# Side-chain replacements in a minibinder against shikimate dehydrogenase

An arginine projected from a helix in this site on Selenomonadaceae shikimate dehydrogenase, among loops bearing prolines and glycines. The starting minibinder, 63 residues long, laid its three strands against that surface. All structures and binding effects here were computed, and none was tested experimentally.

Target sequence: MYTGKTKNLGVIGYPIKHSLSPVIQNAAIAKAGLDYTYIAMPIAPEDLKVAVEGLKAINFSGFNVTIPHKLAIMQYLDEIDDTAKFIGAVNTVKIDNGKLYGYNTDVIGFINPLLKEGFDLKDKTAVILGAGGASRAIICGLIKHGVKRIVIGVRNQAKGAKLAEGFADLVSIEAFEWHDEKFVSWLMKADLLVNTTPLGMFPNVDNMPPVDWDKVNKNAFVYDIIYTPAETRFLQEAKKHGHKILNGERMLAEQGAASLRYWTGADVDVDIMVKTLREYLATNK

Starting binder sequence: EKTYTLEIYKYENKFGETFYYMTVEDSDGNFRDPEIDDDLLDYVINIDDPDELEEFLKEFLGV

The predicted pose of the binder on its target:
């Protein structure tokens, strides 16, 4: 029951009405018996400052941040977690005694599903397909968990090189156009192969990055951050070649759970978030 | 009569990396908002035939 004692959470973005966060967050809140609610809050870029001041004034406990505010929000925060600073983006704000604390839970979101599967990243070679919006958080997570080497395969080599350059002092990292023979050679050594591109996302489910599957290290773990569909063509091919696979469903749930832990300090049932996500997607579009 | 809303958002991070997101919603409530690449962006902004645009939007939404 929503009462005057209920604490408020939400997500800011523009547009926002199709966010999956209210669905999965309210499921986790209910499962944990927490007196919180989570709403979607459409905030245009020009209104960000006044909206943040308003959320403070009405005692919101915190909020998620998505496009287009992940960078601009940082100027209004009292403190920013070092990982969020390093990524250059904040997706989670905690409000505590009138102060705003910024975090980025995408690192945890990407990494925790791998750890749950028992995958040990230390001294491994990770091959990443794409250089999109999720790539910095993924690279950050890999570095923090002791990966030996990161190899980026992209359609646009210059974009991949720019991304790699930002991490060159921290890890062995190099980008290639993904048809380059050198990139194909690295597939033979991949311990982890990650799709970070939108190729294969609904409705274009027959798309995937160009991977010569006969060249991929037979023992590679294959991870697609796409969750619609649950099994992309990329994952179907990986499974056909005997690889252990992972989709993006748990990544979405784990990043949300990490935010809820920051706000409430409660134990969060990630499994209920994943279940709720799957049920919602099965009945909606 | 069916209507569509198409919006394209450009996002640039502090490292000078540019990303594009395209949102499409129709009057029936079908919606998609993925990150898109430069080739898809260039194709969409150069469609000048309304019937071709509607076919693209239906395909993009999966309807």
């Amino acid at each position: 029951m929503y009462t005057g004692k209920t604490k408020n959470l939400g997500v800011i973005g523009y547009p926002i009405k199709h966010s999956l966060s209210p669905v999965i967050q309210n499921a986790a809140i209910a499962k944990a018996g927490l007196d919180y609610t989570y709403i979607a809050m459409p905030i245009a870029p020009e209104d960000l400052k006044v909206a943040v001041e308003g959320l403070k004034a009405i005692n919101f406990s915190g909020f998620n941040v998505t496009i287009p505010h992940k960078l601009a929000i940082m100027q209004y925060l009292d403190e920013i977690d070092d990982t969020a600073k390093f990524i250059g983006a904040v997706n989670t704000v905690k409000i505590d005694n009138g102060k705003l604390y910024g975090y980025n839970t995408d690192v945890i979101g990407f990494i925790n599903p791998l750890l749950k599967e028992g995958f040990d990243l230390k001294d491994k070679t990770a091959v990443i397909l794409g250089a999109g919006g999720a790539s910095r958080a993924i690279i950050c997570g890999l570095i923090k968990h002791g990966v030996k080497r990161i190899v980026i395969g992209v359609r646009n080599q210059a974009k991949g090189a720019k991304l790699a350059e930002g991490f060159a002092d921290l890890v062995s990292i190099e980008a290639f156009e993904w048809h380059d023979e050198k990139f194909v050679s690295w597939l033979m050594k991949a311990d982890l192969l990650v799709n970070t591109t939108p190729l294969g996302m609904f409705p274009n489910v027959d798309n995937m990055p160009p991977v010569d599957w006969d060249k991929v290290n037979k023992n590679a773990f294959v991870y697609d951050i796409i969750y619609t569909p649950a099994e992309t063509r990329f994952l179907q091919e990986a499974k056909k070649h005997g690889h252990k696979i992972l989709n993006g469903e748990r990544m979405l749930a784990e990043q949300g759970a990490a935010s809820l832990r920051y706000w409430t300090g409660a134990d969060v049932d990630v499994d209920i978030m994943v279940k709720t996500l799957r049920e919602y997607l099965a009945t909606n579009k | 009569e069916k209507t569509y809303t198409l919006e394209i958002y450009k996002y640039e991070n502090k490292f000078g990396e540019t990303f594009y997101y395209m949102t499409v919603e129709d009057s029936d409530g079908n919606f998609r908002d993925p990150e898109i690449d430069d080739d898809l962006l260039d194709y969409v902004i150069n469609i000048d035939d309304p019937d071709e645009l509607e076919e693209f939007l239906k395909e993009f939404l999966g309807v």

Each variant was made from the best design so far, called the baseline, and compared with it. Every replacement was in the binder.

## 1. Position 32

The first replacement was arginine 32 to histidine, in the third strand, where the arginine lay against the target's Phe202. It was predicted to be harmful and was dropped. The variant could not be placed reliably on the target, so the cause was unclear; the shorter side chain may have fitted poorly in this particular setting.

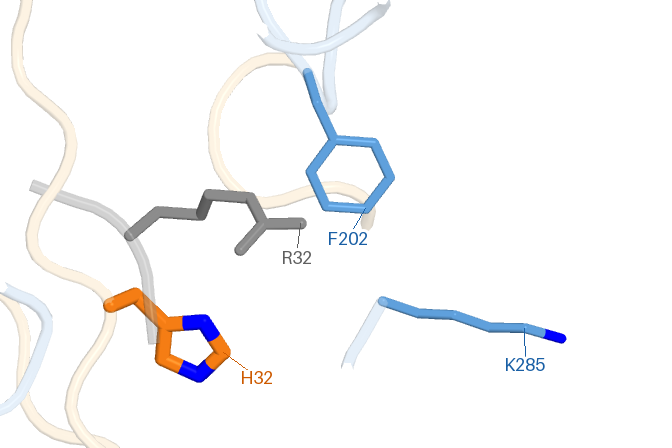
Arginine 32 to histidine near the target's Phe202 and Lys285, with the old side chain gray, the new one orange and target residues blue. The close-ups each come from a single predicted structure, whose polar contacts are dashed; some don't hold up in repeat predictions, and the text doesn't count them.

## 2. Positions 31, 32 and 37

This variant combined phenylalanine 31 to leucine, arginine 32 to lysine and aspartate 37 to asparagine. The two strand residues had met the target's His18 and Phe202, respectively, while the loop aspartate grazed its Arg155.

The modelled interface deteriorated, and the baseline stayed. With no dependable binding geometry, the lost ring, altered positive group and lost negative charge all remained suspects.

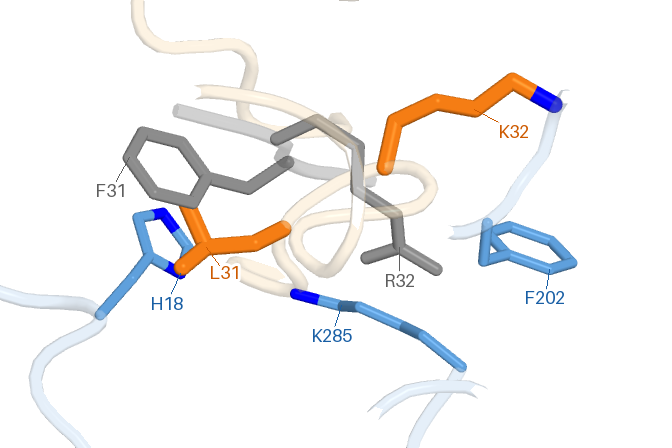
Phenylalanine 31 to leucine and arginine 32 to lysine, overlaid on the earlier pose near the target's His18, Phe202 and Lys285.

## 3. Positions 9, 11 and 15

Tyrosine 9 to valine and tyrosine 11 to phenylalanine altered first-strand residues resting on the target's Pro15 and Ile67, respectively. Phenylalanine 15 to glutamine changed a loop residue lying against its Arg136.

The combination was predicted to bind worse and was discarded. Its placement was uncertain, though removing two aromatic rings could have cost packing surface.

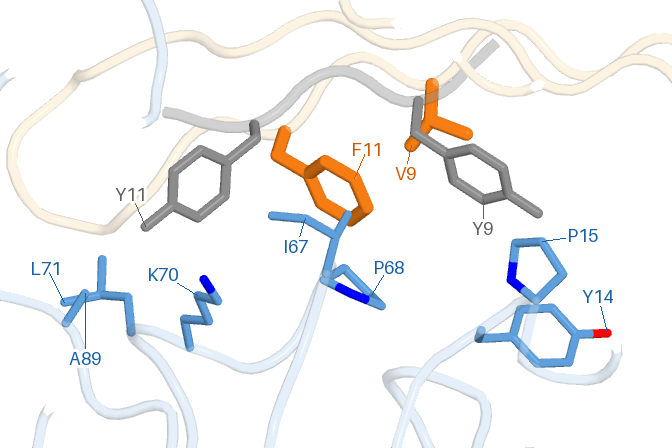
Tyrosine 9 to valine and tyrosine 11 to phenylalanine, superimposed on the earlier pose near the target's Pro15, Ile67 and Pro68.

## 4. Position 14

Next came lysine 14 to arginine. This loop lysine hydrogen-bonded to the backbone of the target's Lys85 and touched its Gly88.

The replacement was predicted to destabilize the complex and was not kept. No clear arrangement emerged. Arginine preserved the charge, but its broad, flat tip may have suited that backbone less than lysine's compact amine.

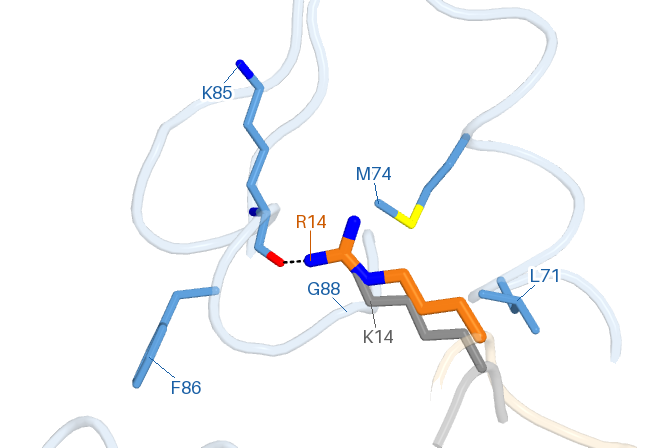
Lysine 14 to arginine beside the target's Lys85, Phe86 and Gly88.

## 5. Position 14

Lysine 14 to glutamine put a neutral amide in place of the amine that bonded to the target's Lys85 backbone.

This too was predicted to be harmful, so lysine stayed. Although the models gave no trustworthy contacts, the two results together suggested that neither positive charge nor hydrogen bonding sufficed without lysine's shape and reach.

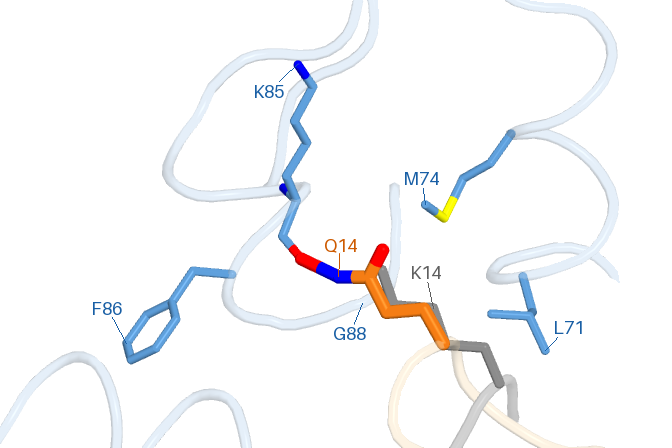
Lysine 14 to glutamine beside the target's Lys85, Phe86 and Gly88.

## 6. Positions 14, 15 and 60

Lysine 14 to glutamine was joined by phenylalanine 15 to tyrosine and phenylalanine 60 to tyrosine. The loop pair had contacted the target's Lys85, Gly88 and Arg136; the binder's Phe60, in the second helix, brushed the target's Pro203.

The variant was predicted to bind worse and was set aside without a settled pose. Since the glutamine had been unfavorable alone, this said little about either added hydroxyl.

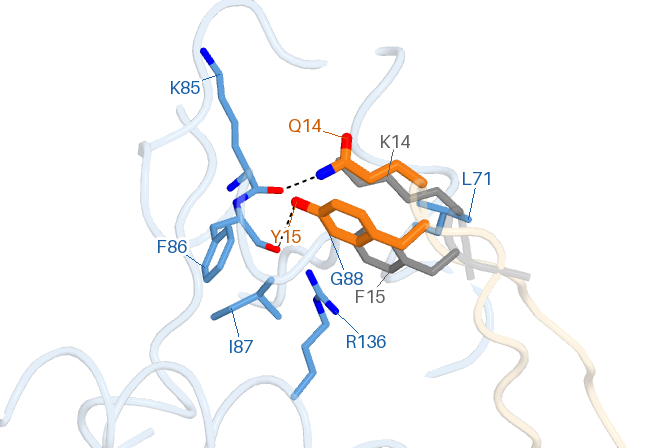
Lysine 14 to glutamine and phenylalanine 15 to tyrosine near the target's Lys85, Gly88 and Arg136.

## 7. Positions 7, 12 and 39

The replacements were glutamate 7 to serine, glutamate 12 to lysine and aspartate 39 to serine. The first-strand glutamates only skimmed the target's Pro15 and Leu71, whereas the first-helix aspartate formed a salt bridge with its Arg155.

The modelled interface deteriorated, leaving the baseline unchanged. No reliable complex was obtained. Removing three acids may have been unfavorable beside a site rich in lysine and arginine.

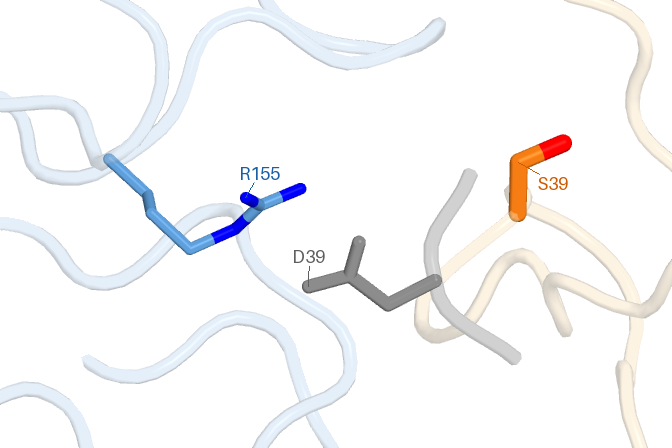
Aspartate 39 to serine, overlaid on the earlier pose beside the target's Arg155.

## 8. Positions 15, 35 and 60

Here phenylalanine 15 to leucine accompanied glutamate 35 to alanine and phenylalanine 60 to lysine. The phenylalanines had met the target's Arg136 and, marginally, Pro203. The third-strand glutamate touched the target's Gly132 and hydrogen-bonded to its Gly133 backbone.

Together they were predicted to destabilize the complex and were rejected. The docking was ambiguous. Alanine could not supply that side-chain hydrogen bond, but the other replacements might have mattered as much.

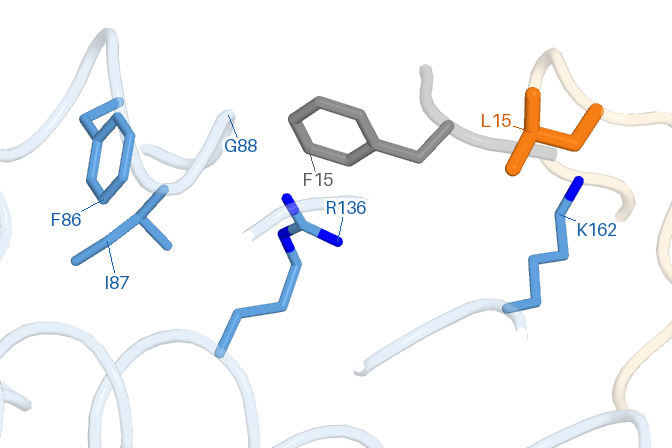
Phenylalanine 15 to leucine, superimposed on the earlier pose near the target's Ile87, Arg136 and Lys162.

## 9. Positions 11, 17 and 59

Tyrosine 11 to tryptophan, glutamate 17 to tyrosine and glutamate 59 to methionine were tried together. The old residues had, in order, rested on the target's Ile67, formed a salt bridge with its Arg136 and grazed its Pro203.

This set was predicted to be harmful and went no further. Its contacts could not be established, though losing the acid opposite the target's Arg136 was a plausible cause.

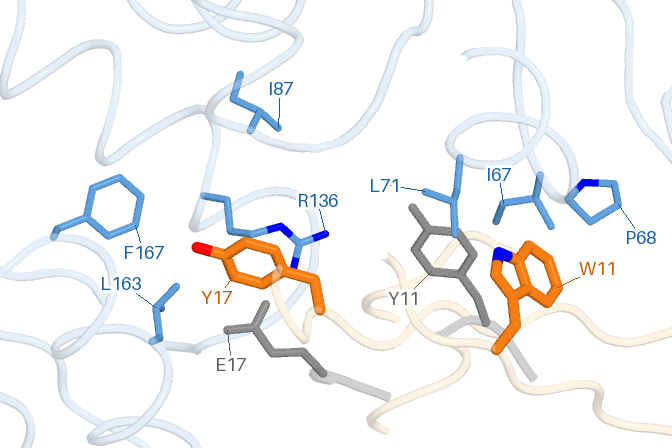
Tyrosine 11 to tryptophan and glutamate 17 to tyrosine near the target's Ile67, Leu71 and Arg136.

## 10. Position 19

Phenylalanine 19 to leucine changed a second-strand residue that covered the target's Gly132, Gly133 and Lys159.

The variant was predicted to bind worse, so phenylalanine remained. No convincing pose resulted. Glycines leave the backbone exposed, and a flat ring probably covered that surface better than a branched chain.

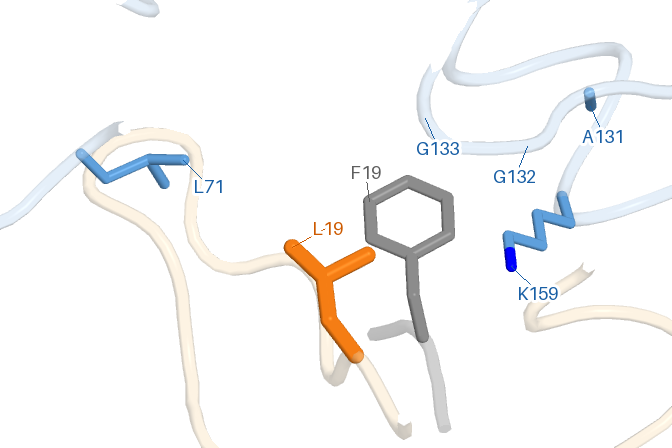
Phenylalanine 19 to leucine near the target's Gly132, Gly133 and Lys159.

## 11. Position 32

Arginine 32 to isoleucine exchanged the long, charged residue beside the target's Phe202 for a branched hydrocarbon.

The modelled interface deteriorated, and the replacement was dropped. Placement was again doubtful, but hydrophobicity alone apparently did not satisfy this position.

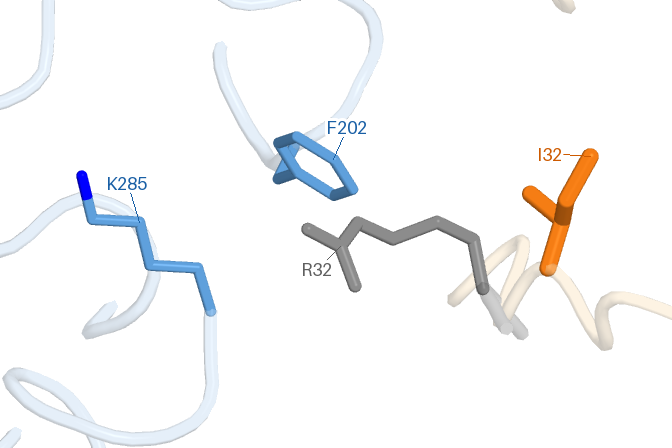
Arginine 32 to isoleucine near the target's Phe202 and Lys285.

## 12. Position 7

Glutamate 7 to tyrosine changed a first-strand residue that made only glancing contact with the target's Pro15. It was predicted to be helpful and became the baseline.

The new ring settled against the target's Tyr14 and Pro15, and the binder shifted. Its Tyr9 gained a hydrogen bond to the target's Tyr14 backbone and contact with Ile67 and Pro68 there. Meanwhile, the binder's Arg32 left the target's Phe202, and its Glu35 left the glycine pair. Aromatic rings stack well on proline, and the better-seated first strand probably outweighed those losses.

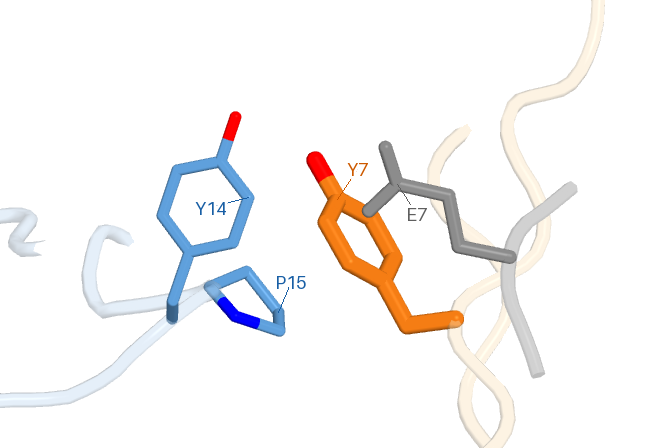
Glutamate 7 to tyrosine beside the target's Tyr14 and Pro15.

## 13. Positions 17, 21 and 25

The second strand received glutamate 17 to asparagine, tyrosine 21 to asparagine and glutamate 25 to glutamine. The glutamates had formed salt bridges with the target's Arg136 and Lys17, respectively, the former also touching its Leu163. The tyrosine had rested on its Ile67.

The variant was predicted to bind far worse and was discarded. It had no credible pose. Neutral amides could replace neither the charge pairs nor the ring, although the blame could not be divided.

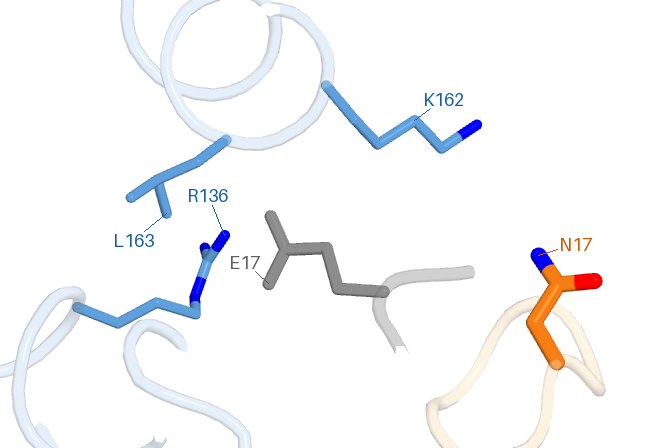
Glutamate 17 to asparagine, overlaid on the earlier pose near the target's Arg136, Lys162 and Leu163.

## 14. Position 39

Aspartate 39 to glutamate lengthened a helix residue that had no persistent target contact in the current baseline. The replacement was predicted to be harmless but offered no gain, so aspartate stayed. Glutamate found no lasting partner either, and the unchanged charge probably explained the indifference.

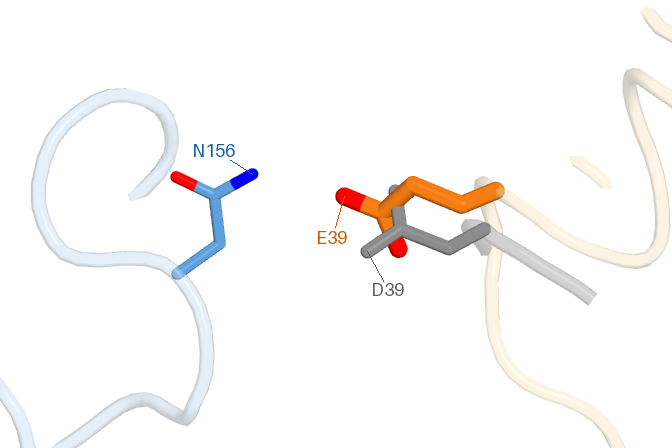
Aspartate 39 to glutamate near the target's Asn156.

## 15. Position 34

Proline 34 to arginine altered a third-strand residue that now just brushed the target's Pro203 and Asn204. It was predicted to stabilize the complex and was carried forward.

The arginine lay along the target's Pro198 and Met201, hydrogen-bonding to its Phe202 backbone and Asn204. The binder's Arg32 and Glu35 regained the target's Phe202 and Gly132, respectively, while its Glu25 traded the salt bridge for contact with the target's Pro15. Binder contacts with the target's Leu71 and Leu163 were also lost. A long chain with a polar tip likely suited a loop offering both nonpolar surface and hydrogen-bond acceptors.

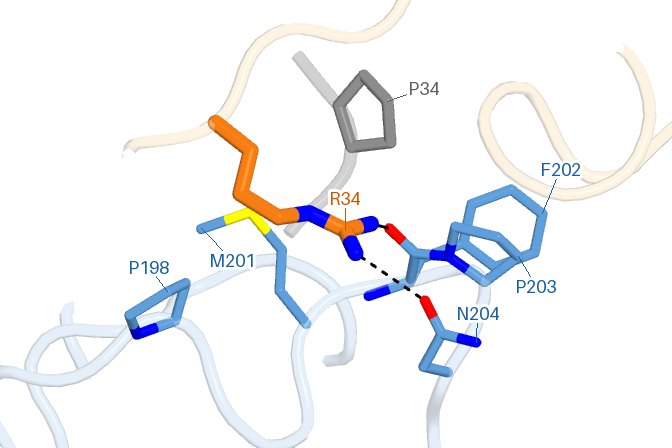
Proline 34 to arginine near the target's Pro198, Met201, Phe202 and Asn204, with the old binder superimposed on the new pose.

## 16. Position 17

Glutamate 17 to lysine reversed the charge of the residue paired with the target's Arg136. The modelled interface deteriorated sharply, and glutamate was retained.

The binder could no longer be positioned with confidence. An attraction had probably become a repulsion, consistent with the poor showing of both earlier variants that removed this acid.

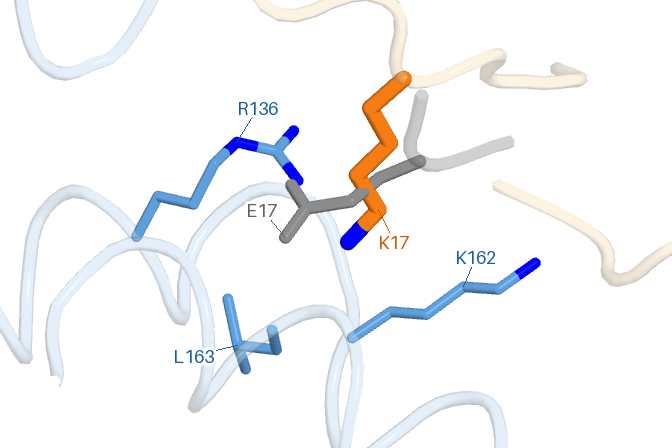
Glutamate 17 to lysine near the target's Arg136, Lys162 and Leu163.

## 17. Positions 11, 23 and 32

This variant combined tyrosine 11 to glutamate, threonine 23 to alanine and arginine 32 to histidine. The tyrosine had covered the target's Ile67, Pro68 and Leu71, and the second-strand threonine touched its Pro15. The arginine met the target's Phe202 and hydrogen-bonded to its Lys285 backbone.

The combination was predicted to bind better and became the baseline. Glutamate kept only the contact with the target's Leu71, and alanine still touched its Pro15. Histidine nestled against the target's Met201 and Pro203 and bonded to its Phe202 backbone. The binder's Glu25 recovered its salt bridge, while its Arg34 lost the bond to the target's Asn204.

Histidine had been unfavorable alone in the starting design, so the shifted pose or the neighboring Arg34 may have changed its fit. No single replacement could be credited.

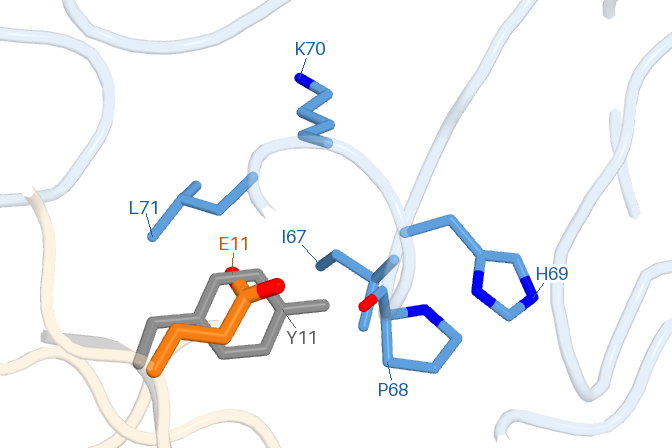
Tyrosine 11 to glutamate near the target's Ile67, Pro68 and Leu71.

## What the predictions favored

Variant 17 was the best design overall, with a confidently modelled interface, and was predicted to bind far better than the start. It carried Tyr7, Glu11, Ala23, His32 and Arg34.

Final binder sequence: EKTYTLYIYKEENKFGETFYYMAVEDSDGNFHDREIDDDLLDYVINIDDPDELEEFLKEFLGV

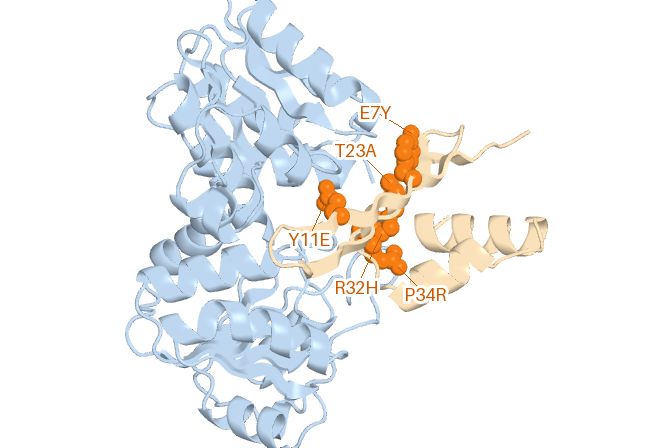
The final complex, with the target pale blue, the binder pale orange and side chains differing from the start as orange spheres.

The predictions favored aromatic rings on the target's nonpolar loop surfaces: binder Tyr7 on target Tyr14 and Pro15, and binder Phe19 on the glycine pair. The binder's Tyr9, Phe15, Tyr21 and Phe31 also packed against the target, but were never replaced individually.

They also favored acids opposite the target's basic residues, above all binder Glu17 against Arg136. In the final model, binder Glu25 paired with the target's Lys17, and binder Asp37 and Asp39 with its Arg155. The target's backbone took hydrogen bonds from the binder's Lys14 and Glu35. Its loop around Met201 suited side chains that combine packing with polar groups: arginine at binder position 34 and, in the final setting, histidine at 32.

The replacements to avoid, by these predictions, were a positive charge at binder position 17 above all, then leucine at 19, arginine or glutamine at 14, and, at least in the starting design, isoleucine at 32.